User: A loop histidine, flanked by an aspartate and a lysine, marks this site on 6-pyruvoyl tetrahydrobiopterin synthase. We begin with an 80-residue helical minibinder.

Target: MSLPIVYITRKESFSACHRLHSKTLSDAENQEIFGKCNHINGHGHNYTVEVVLKGPVDPVTGMVMNLVVLKQHMKECIMDVMDHKNIDLDVPYFKDKVSTAENIAIFIWKQLEEKLSKGLLYEIKLHETDKNIVSYKGE

Starting binder: GSEEEELEEAFERELERLEDEHFEIMDEAFEKGKVDRKKVRELLDRLRALYEAVKAAGISEELEKHVYGAIKFVKKSFKV

Predicted complex (target, then binder):
Amino acid sequence: MSLPIVYITRKESFSACHRLHSKTLSDAENQEIFGKCNHINGHGHNYTVEVVLKGPVDPVTGMVMNLVVLKQHMKECIMDVMDHKNIDLDVPYFKDKVSTAENIAIFIWKQLEEKLSKGLLYEIKLHETDKNIVSYKGE
Amino acid sequence: GSEEEELEEAFERELERLEDEHFEIMDEAFEKGKVDRKKVRELLDRLRALYEAVKAAGISEELEKHVYGAIKFVKKSFKV
Repeated sequence: MSLPIVYITRKESFSACHRLHSKTLSDAENQEIFGKCNHINGHGHNYTVEVVLKGPVDPVTGMVMNLVVLKQHMKECIMDVMDHKNIDLDVPYFKDKVSTAENIAIFIWKQLEEKLSKGLLYEIKLHETDKNIVSYKGE
Repeated sequence: GSEEEELEEAFERELERLEDEHFEIMDEAFEKGKVDRKKVRELLDRLRALYEAVKAAGISEELEKHVYGAIKFVKKSFKV
């Protein structure tokens, strides 16, 4: 008999500022595409990140994963890295990538994937605003 | 217990509100071409008051660090 598969989610919030700017585009192209989000001093969001794990329930512990351990992974991979930071200036991954919500979600996936058992990470859902939500499933 | 959890949640809501205000001040500064230094000072005063309240309550070192981090972030954003 196979073990039941359950999805668990942990949410965290972090505060960061960024500038949407592509080094491969002209200043005029950047301004046209990104508008006010291209302004040199940047702008900020209070992000909410949802980390979704999918896996079997351990019959001894009753857990997919220990949520205290997941909290620590999220602290190391997300909070310590991006909270109260300028994403473009303070996070090396973003020196040559546009800091869109899509790319931030991908970055978070990559960071957590190194900490978690293979196949456990199911989805990163990143809320840039109440209305702008990005989902990445490692595809 | 329960009372500490409610107090921590109240502190977290206030921190979130002040972090929103931080970014509103940044947006206004961009649109108007200058920083409203009075609003920045008032924001910092409110954050420092929150920091002292969280510290005095003694219920969460993690939250205390987050509020302190928010103060540093505001100061960095506005070079104060």

How do they meet?

Expert: That histidine, the target's H84, contacts binder helices 1 and 3. Helix 1 also lies along target residues G44 to N46, while helix 3 forms salt bridges with target K71 and D90. Every structure and outcome here is a computed prediction, not a laboratory measurement. Each round compares swaps in the binder with the reference, the best design so far.

User: Would D20T+F23H+A70N+F73L make the binder better?

Expert: Probably not; it looks worse, and has no reliable predicted placement. In the reference, D20 hydrogen-bonds to target N46, F23 rests against target G44 and H45, and A70 and F73 meet target H84. These anchors change together, so none can be singled out.

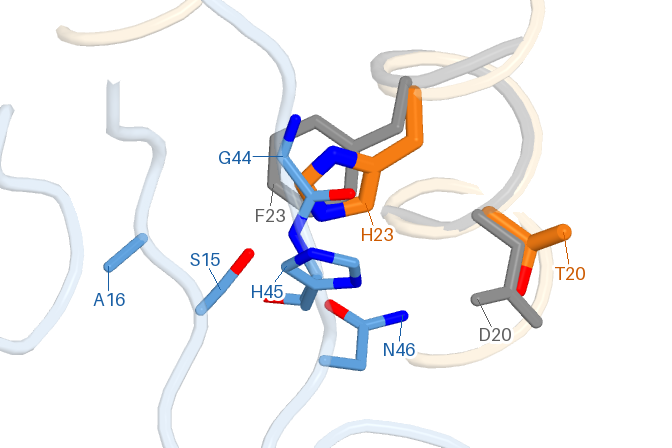
F23H and D20T overlaid on the earlier pose near target G44, H45 and N46, with old side chains gray, new ones orange and target residues blue. The close-ups each come from a single predicted structure, whose polar contacts are dashed; the discussion ignores those that don't recur across predictions.

User: If you tried E62K+A70V+F73L+K76R, what would you anticipate for binding?

Expert: A predicted decline, again without a trustworthy pose. E62K reverses a charge paired with target K71, and F73L removes a ring lying against target A16, C17, H84 and K85. Either might hurt, but the other swaps cloud the picture.

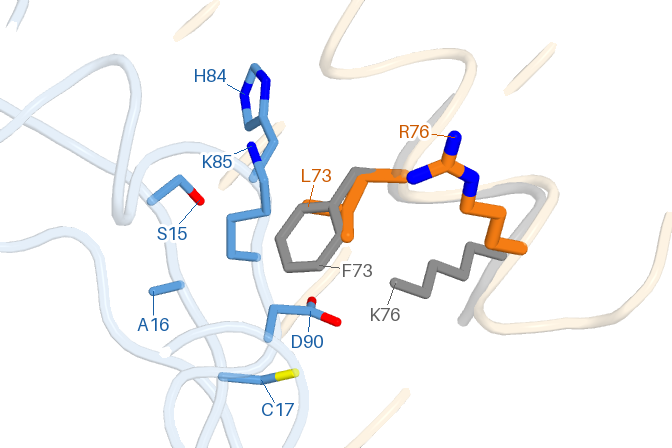
F73L and K76R overlaid on the earlier pose near target C17, H84 and D90.

User: Does F30T show enhanced predicted affinity over the reference?

Expert: Yes, greatly enhanced, and it becomes the reference. On helix 1, F30 leans on target H39. Threonine keeps that contact and adds a hydrogen bond to target N41, suggesting this polar loop suits a small hydroxyl side chain. The gain comes despite A70 losing its backbone hydrogen bond to target H84.

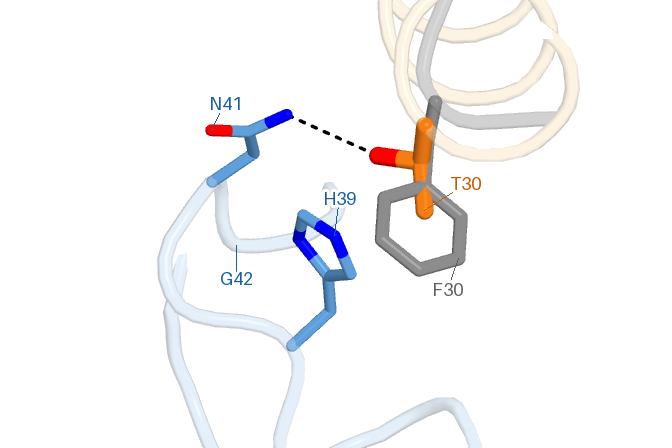
F30T beside target H39, N41 and G42.

User: Does E19T+D20Q+M26F+T30N hold onto the target as well as before?

Expert: No, it is predicted to hold less well. T19, Q20 and N30 preserve their predecessors' hydrogen bonds, and N30 adds one to the backbone of target G42. F26 presses against target C17 and N41 to H43, which M26 only grazes. The interface looks richer, so the contacts don't explain the decline.

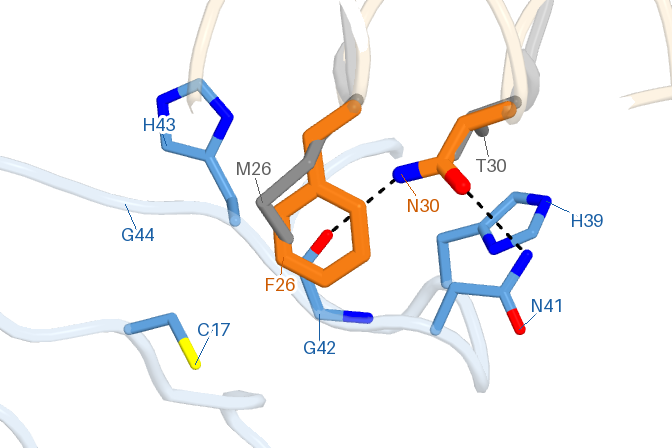
M26F and T30N near target C17, H39 and N41 to H43.

User: Assume E16L is introduced. Is binding predicted to drop?

Expert: No, it is predicted to stay level, so the reference stands. Leucine settles against target N46, which the glutamate on helix 1 only brushes, but that extra contact apparently adds little.

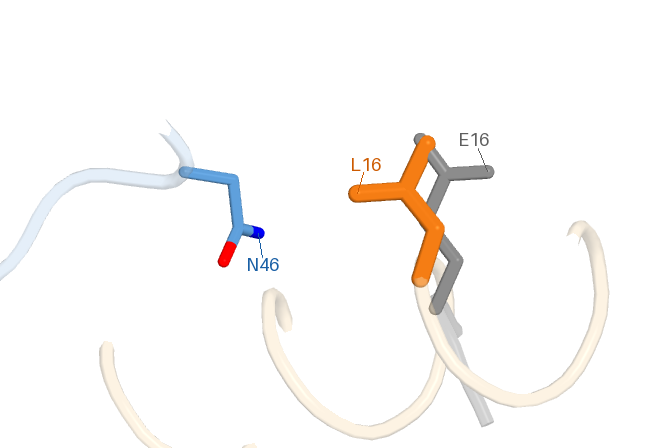
E16L beside target N46.

User: Would F73H make the binder better?

Expert: Probably not; it looks far worse. Histidine still meets target H84 but loses target A16, C17 and K85. Binder F23 and M26 pick up contact with C17 without rescuing the result. This patch seems to need the larger, more hydrophobic phenyl ring.

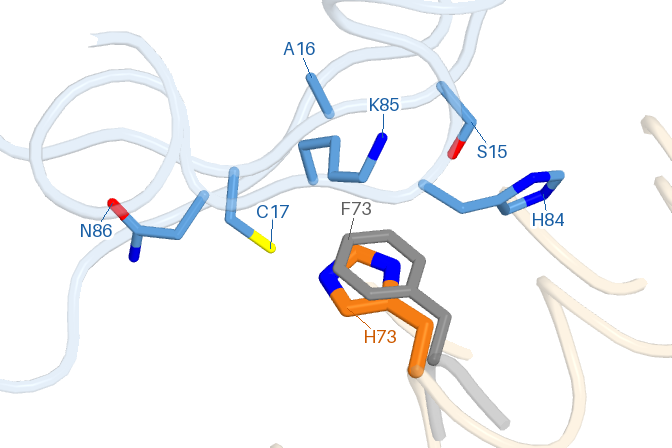
F73H among target A16, C17, H84 and K85.

User: What would you anticipate from F23M+M26H+A70Q+F73Q?

Expert: A steep predicted decline, with no dependable placement. Both interface phenylalanines go, including F23, which covers target S15, G44 and H45 in the reference. A polar residue at 73 is a plausible culprit given F73H, though this round cannot isolate it.

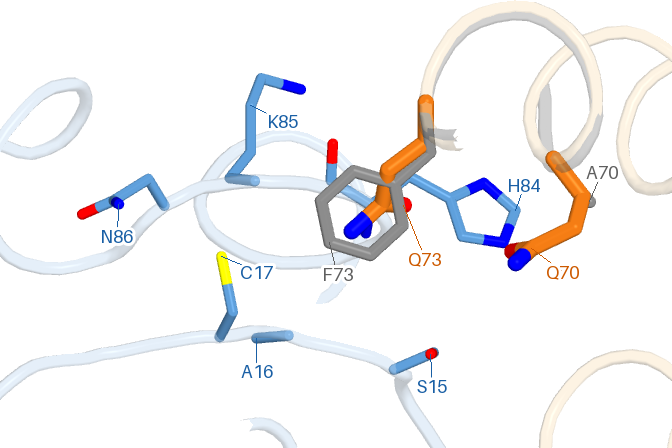
F73Q and A70Q overlaid on the earlier pose near target A16, C17 and H84.

User: Does E16M+K76R show enhanced predicted affinity?

Expert: Yes, enhanced, and both swaps enter the reference. M16 only skims target N46, like the glutamate before it, and R76 keeps the salt bridge to target D90. Arginine's broad charged group may pair better with the carboxylate, but the contacts look unchanged and neither swap can claim the credit.

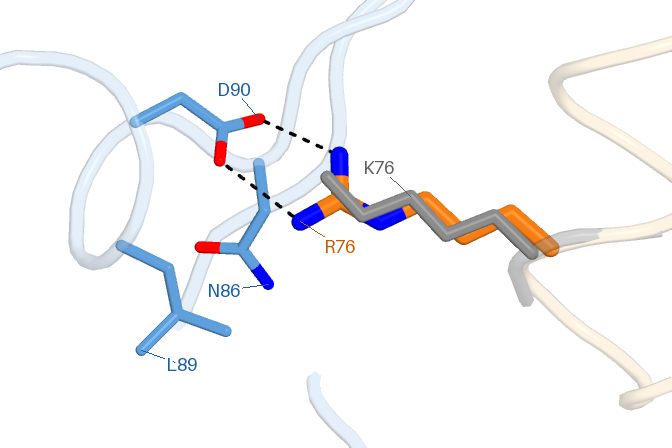
K76R near target N86, L89 and D90.

User: Does D20L+A70F hold on as well as before?

Expert: No, its predicted hold is far weaker, and its position is uncertain. Leucine cannot make D20's hydrogen bond to target N46, and phenylalanine puts bulk where A70 sits just off target H84. Either could contribute.

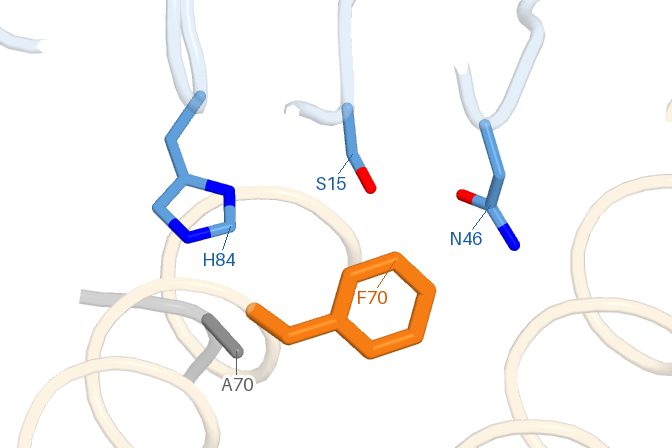
A70F near target S15, N46 and H84.

User: Assume H66K+A70F is introduced. Is binding predicted to drop?

Expert: Yes, it is predicted to drop. On helix 3, lysine turns H66's hydrogen bond with target D83 into a salt bridge, and both K66 and F70 lie against target H84. Binder E19 also ends up near D83, a possible repulsion between acids.

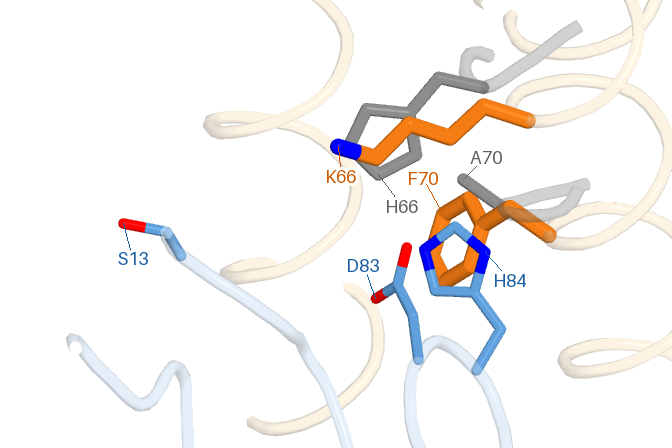
H66K and A70F near target S13, D83 and H84.

User: Would H66K alone make the binder better?

Expert: Probably, yes, and it joins the reference. K66 gives up the histidine's packing on target H84, but forms the salt bridge with target D83 and hydrogen-bonds to the backbone of target S13. Binder A70 now nestles against H84. E19 is near D83 here too, so the previous decline traces to A70F, perhaps because its ring crowds this spot.

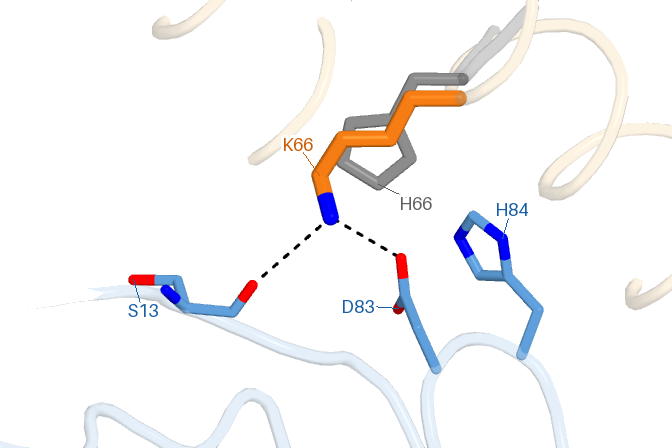
H66K near target S13, D83 and H84.

User: If you tried T30Y, what would you anticipate?

Expert: A predicted decline. Tyrosine keeps the contact with target H39 but loses the hydrogen bond to target N41, resembling the original phenylalanine. Its hydroxyl presumably sits too far out to replace threonine's.

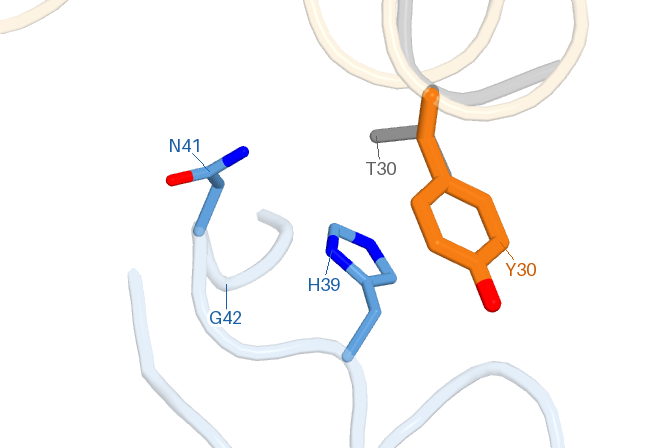
T30Y beside target H39, N41 and G42.

User: Does E19Q+E42A+A70G+S77I show enhanced predicted affinity?

Expert: Yes, enhanced, and the whole set is carried forward. Q19 stays against target S15, shedding both the like-charge encounter with target D83 and the hydrogen bond to target H84. G70 keeps the backbone hydrogen bond to H84 that A70 has regained by this point. I77 grazes target C17, while position 42, on helix 2, has no stable target contact. Binder M16 also closes onto target N46. Which swap matters is unresolved.

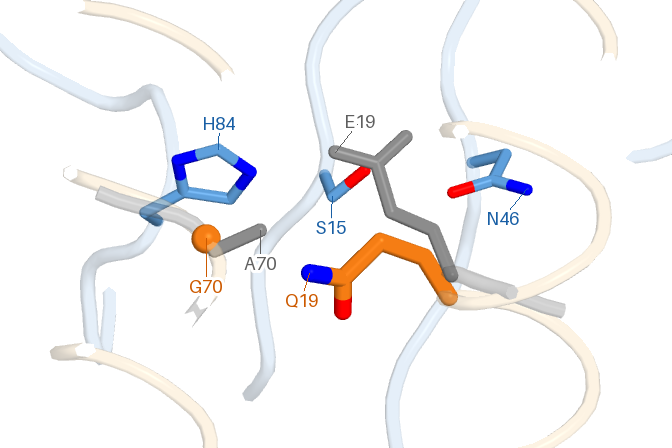
E19Q and A70G near target S15, N46 and H84.

User: Does E62P hold on as well as before?

Expert: Yes, about as well in the prediction, so the reference keeps E62. Proline abandons the salt bridge to target K71, which suggests that this pairing is dispensable.

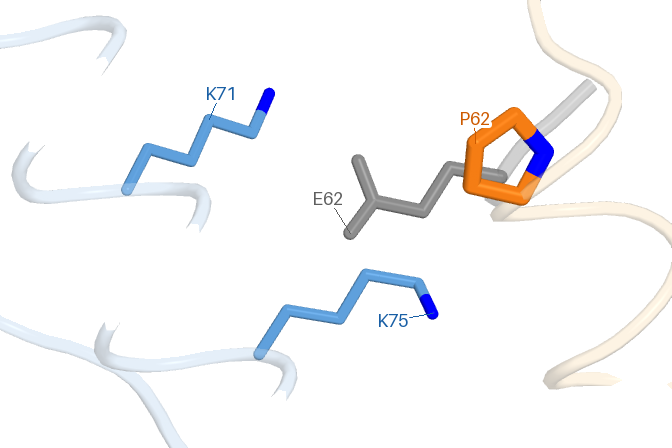
E62P near target K71 and K75.

User: Assume Q19E is introduced. Is binding predicted to drop?

Expert: No, it is predicted to stay level, and Q19 remains. Glutamate keeps the contact with target S15 and restores the hydrogen bond to target H84, to no clear benefit. Removing this charge therefore seems unlikely to explain the earlier gain on its own.

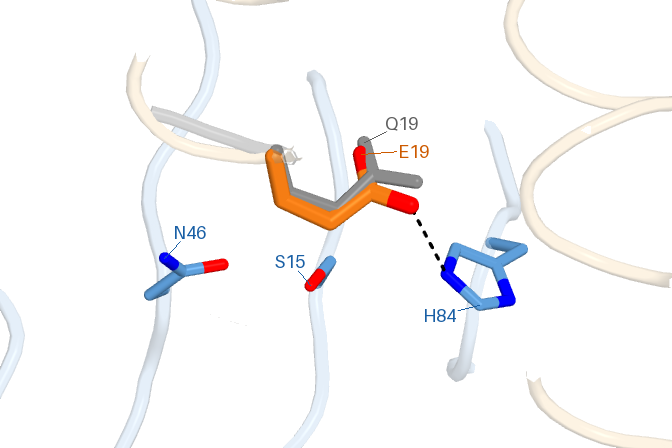
Q19E near target S15, N46 and H84.

User: Would K66E make the binder better?

Expert: Probably not; it looks worse. The salt bridge to target D83 and the hydrogen bond to target S13 vanish, leaving acid facing acid. New contacts from binder E66 and Q19 to target H84 do not compensate, which supports a preference for positive charge here.

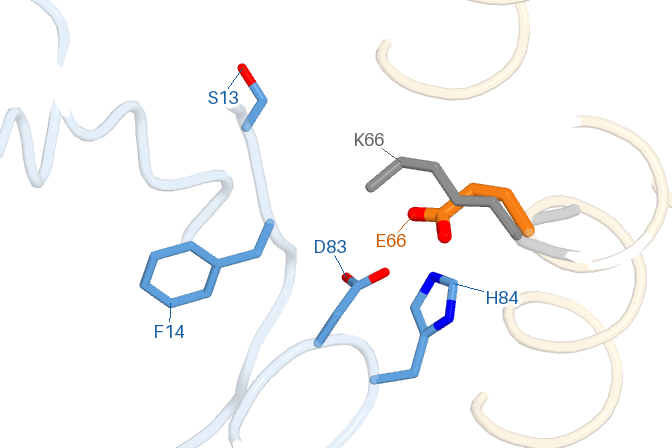
K66E near target S13, D83 and H84.

User: What would you anticipate from R76I?

Expert: A large predicted decline. Isoleucine cannot pair with target D90 and finds no lasting contact of its own. Unlike the salt bridge from binder position 62, this one appears essential.

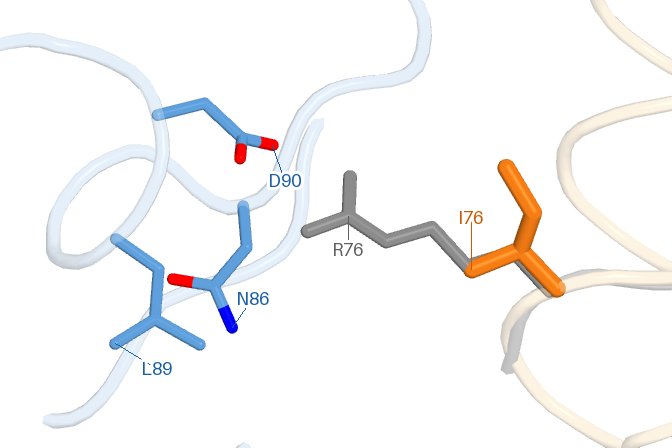
R76I near target N86, L89 and D90.

User: Does F23V+K66F show enhanced predicted affinity?

Expert: No, sharply diminished, with no credible pose. Valine offers less surface to target S15, G44 and H45, and phenylalanine cannot make lysine's polar bonds to target S13 and D83. Both losses may matter.

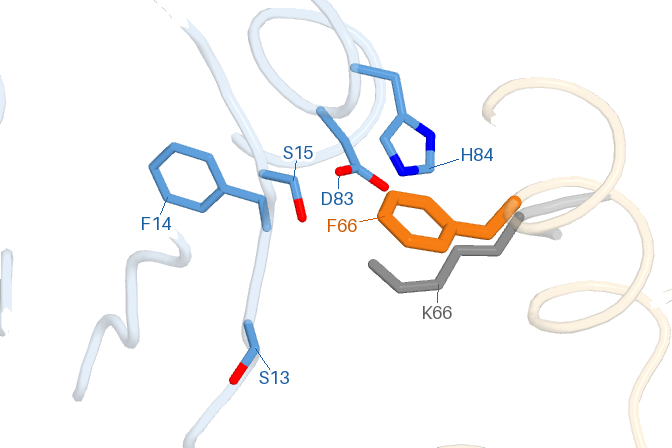
K66F overlaid on the earlier pose near target S13, D83 and H84.

User: Does M26Q+E62D hold on as well as before?

Expert: No, it is predicted to hold less well. M26 rests on target H43 in the reference, whereas glutamine only skims that loop. The shorter D62 loses the salt bridge to target K71. Since E62P loses it harmlessly, M26Q is the likelier cause, though it is never tested alone.

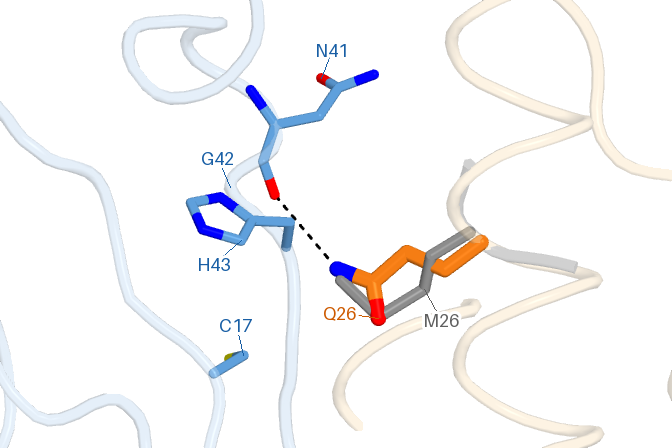
M26Q near target C17 and N41 to H43.

User: Which design comes out best overall?

Expert: The one carrying E16M+E19Q+F30T+E42A+H66K+A70G+K76R+S77I. It has a confidently modelled interface and is predicted to bind far better than the start.

Final binder: GSEEEELEEAFERELMRLQDEHFEIMDEATEKGKVDRKKVRALLDRLRALYEAVKAAGISEELEKKVYGGIKFVKRIFKV

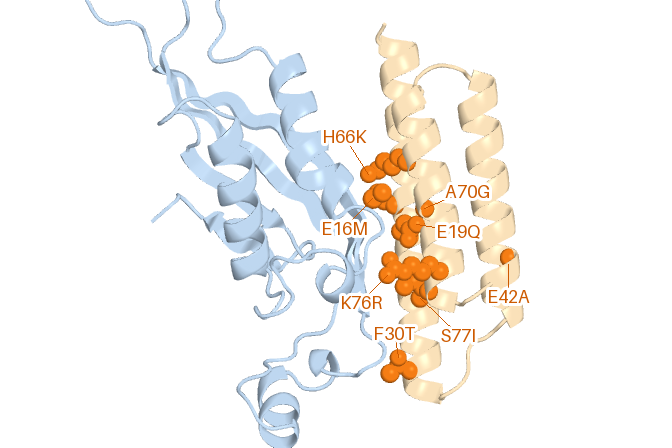
The final complex, with the target pale blue, the binder pale orange and side chains that differ from the start as orange spheres.

User: So what does this target want from a binder?

Expert: On helix 3, the predictions favor phenylalanine at 73 against target A16, C17, H84 and K85, with positive charges on either side: lysine at 66 for target D83 and S13, and arginine at 76 for target D90. Position 70 does best small, with its backbone bonding to target H84.

On helix 1, they favor threonine at 30 for target H39 and N41. D20, F23 and M26 look worth keeping, though they only ever change alongside other residues. Binder positions 16, 19 and 62 tolerate the single swaps tried.

The predictions disfavor aromatic rings at 30 or 70, histidine at 73, an acid at 66 and an uncharged side chain at 76.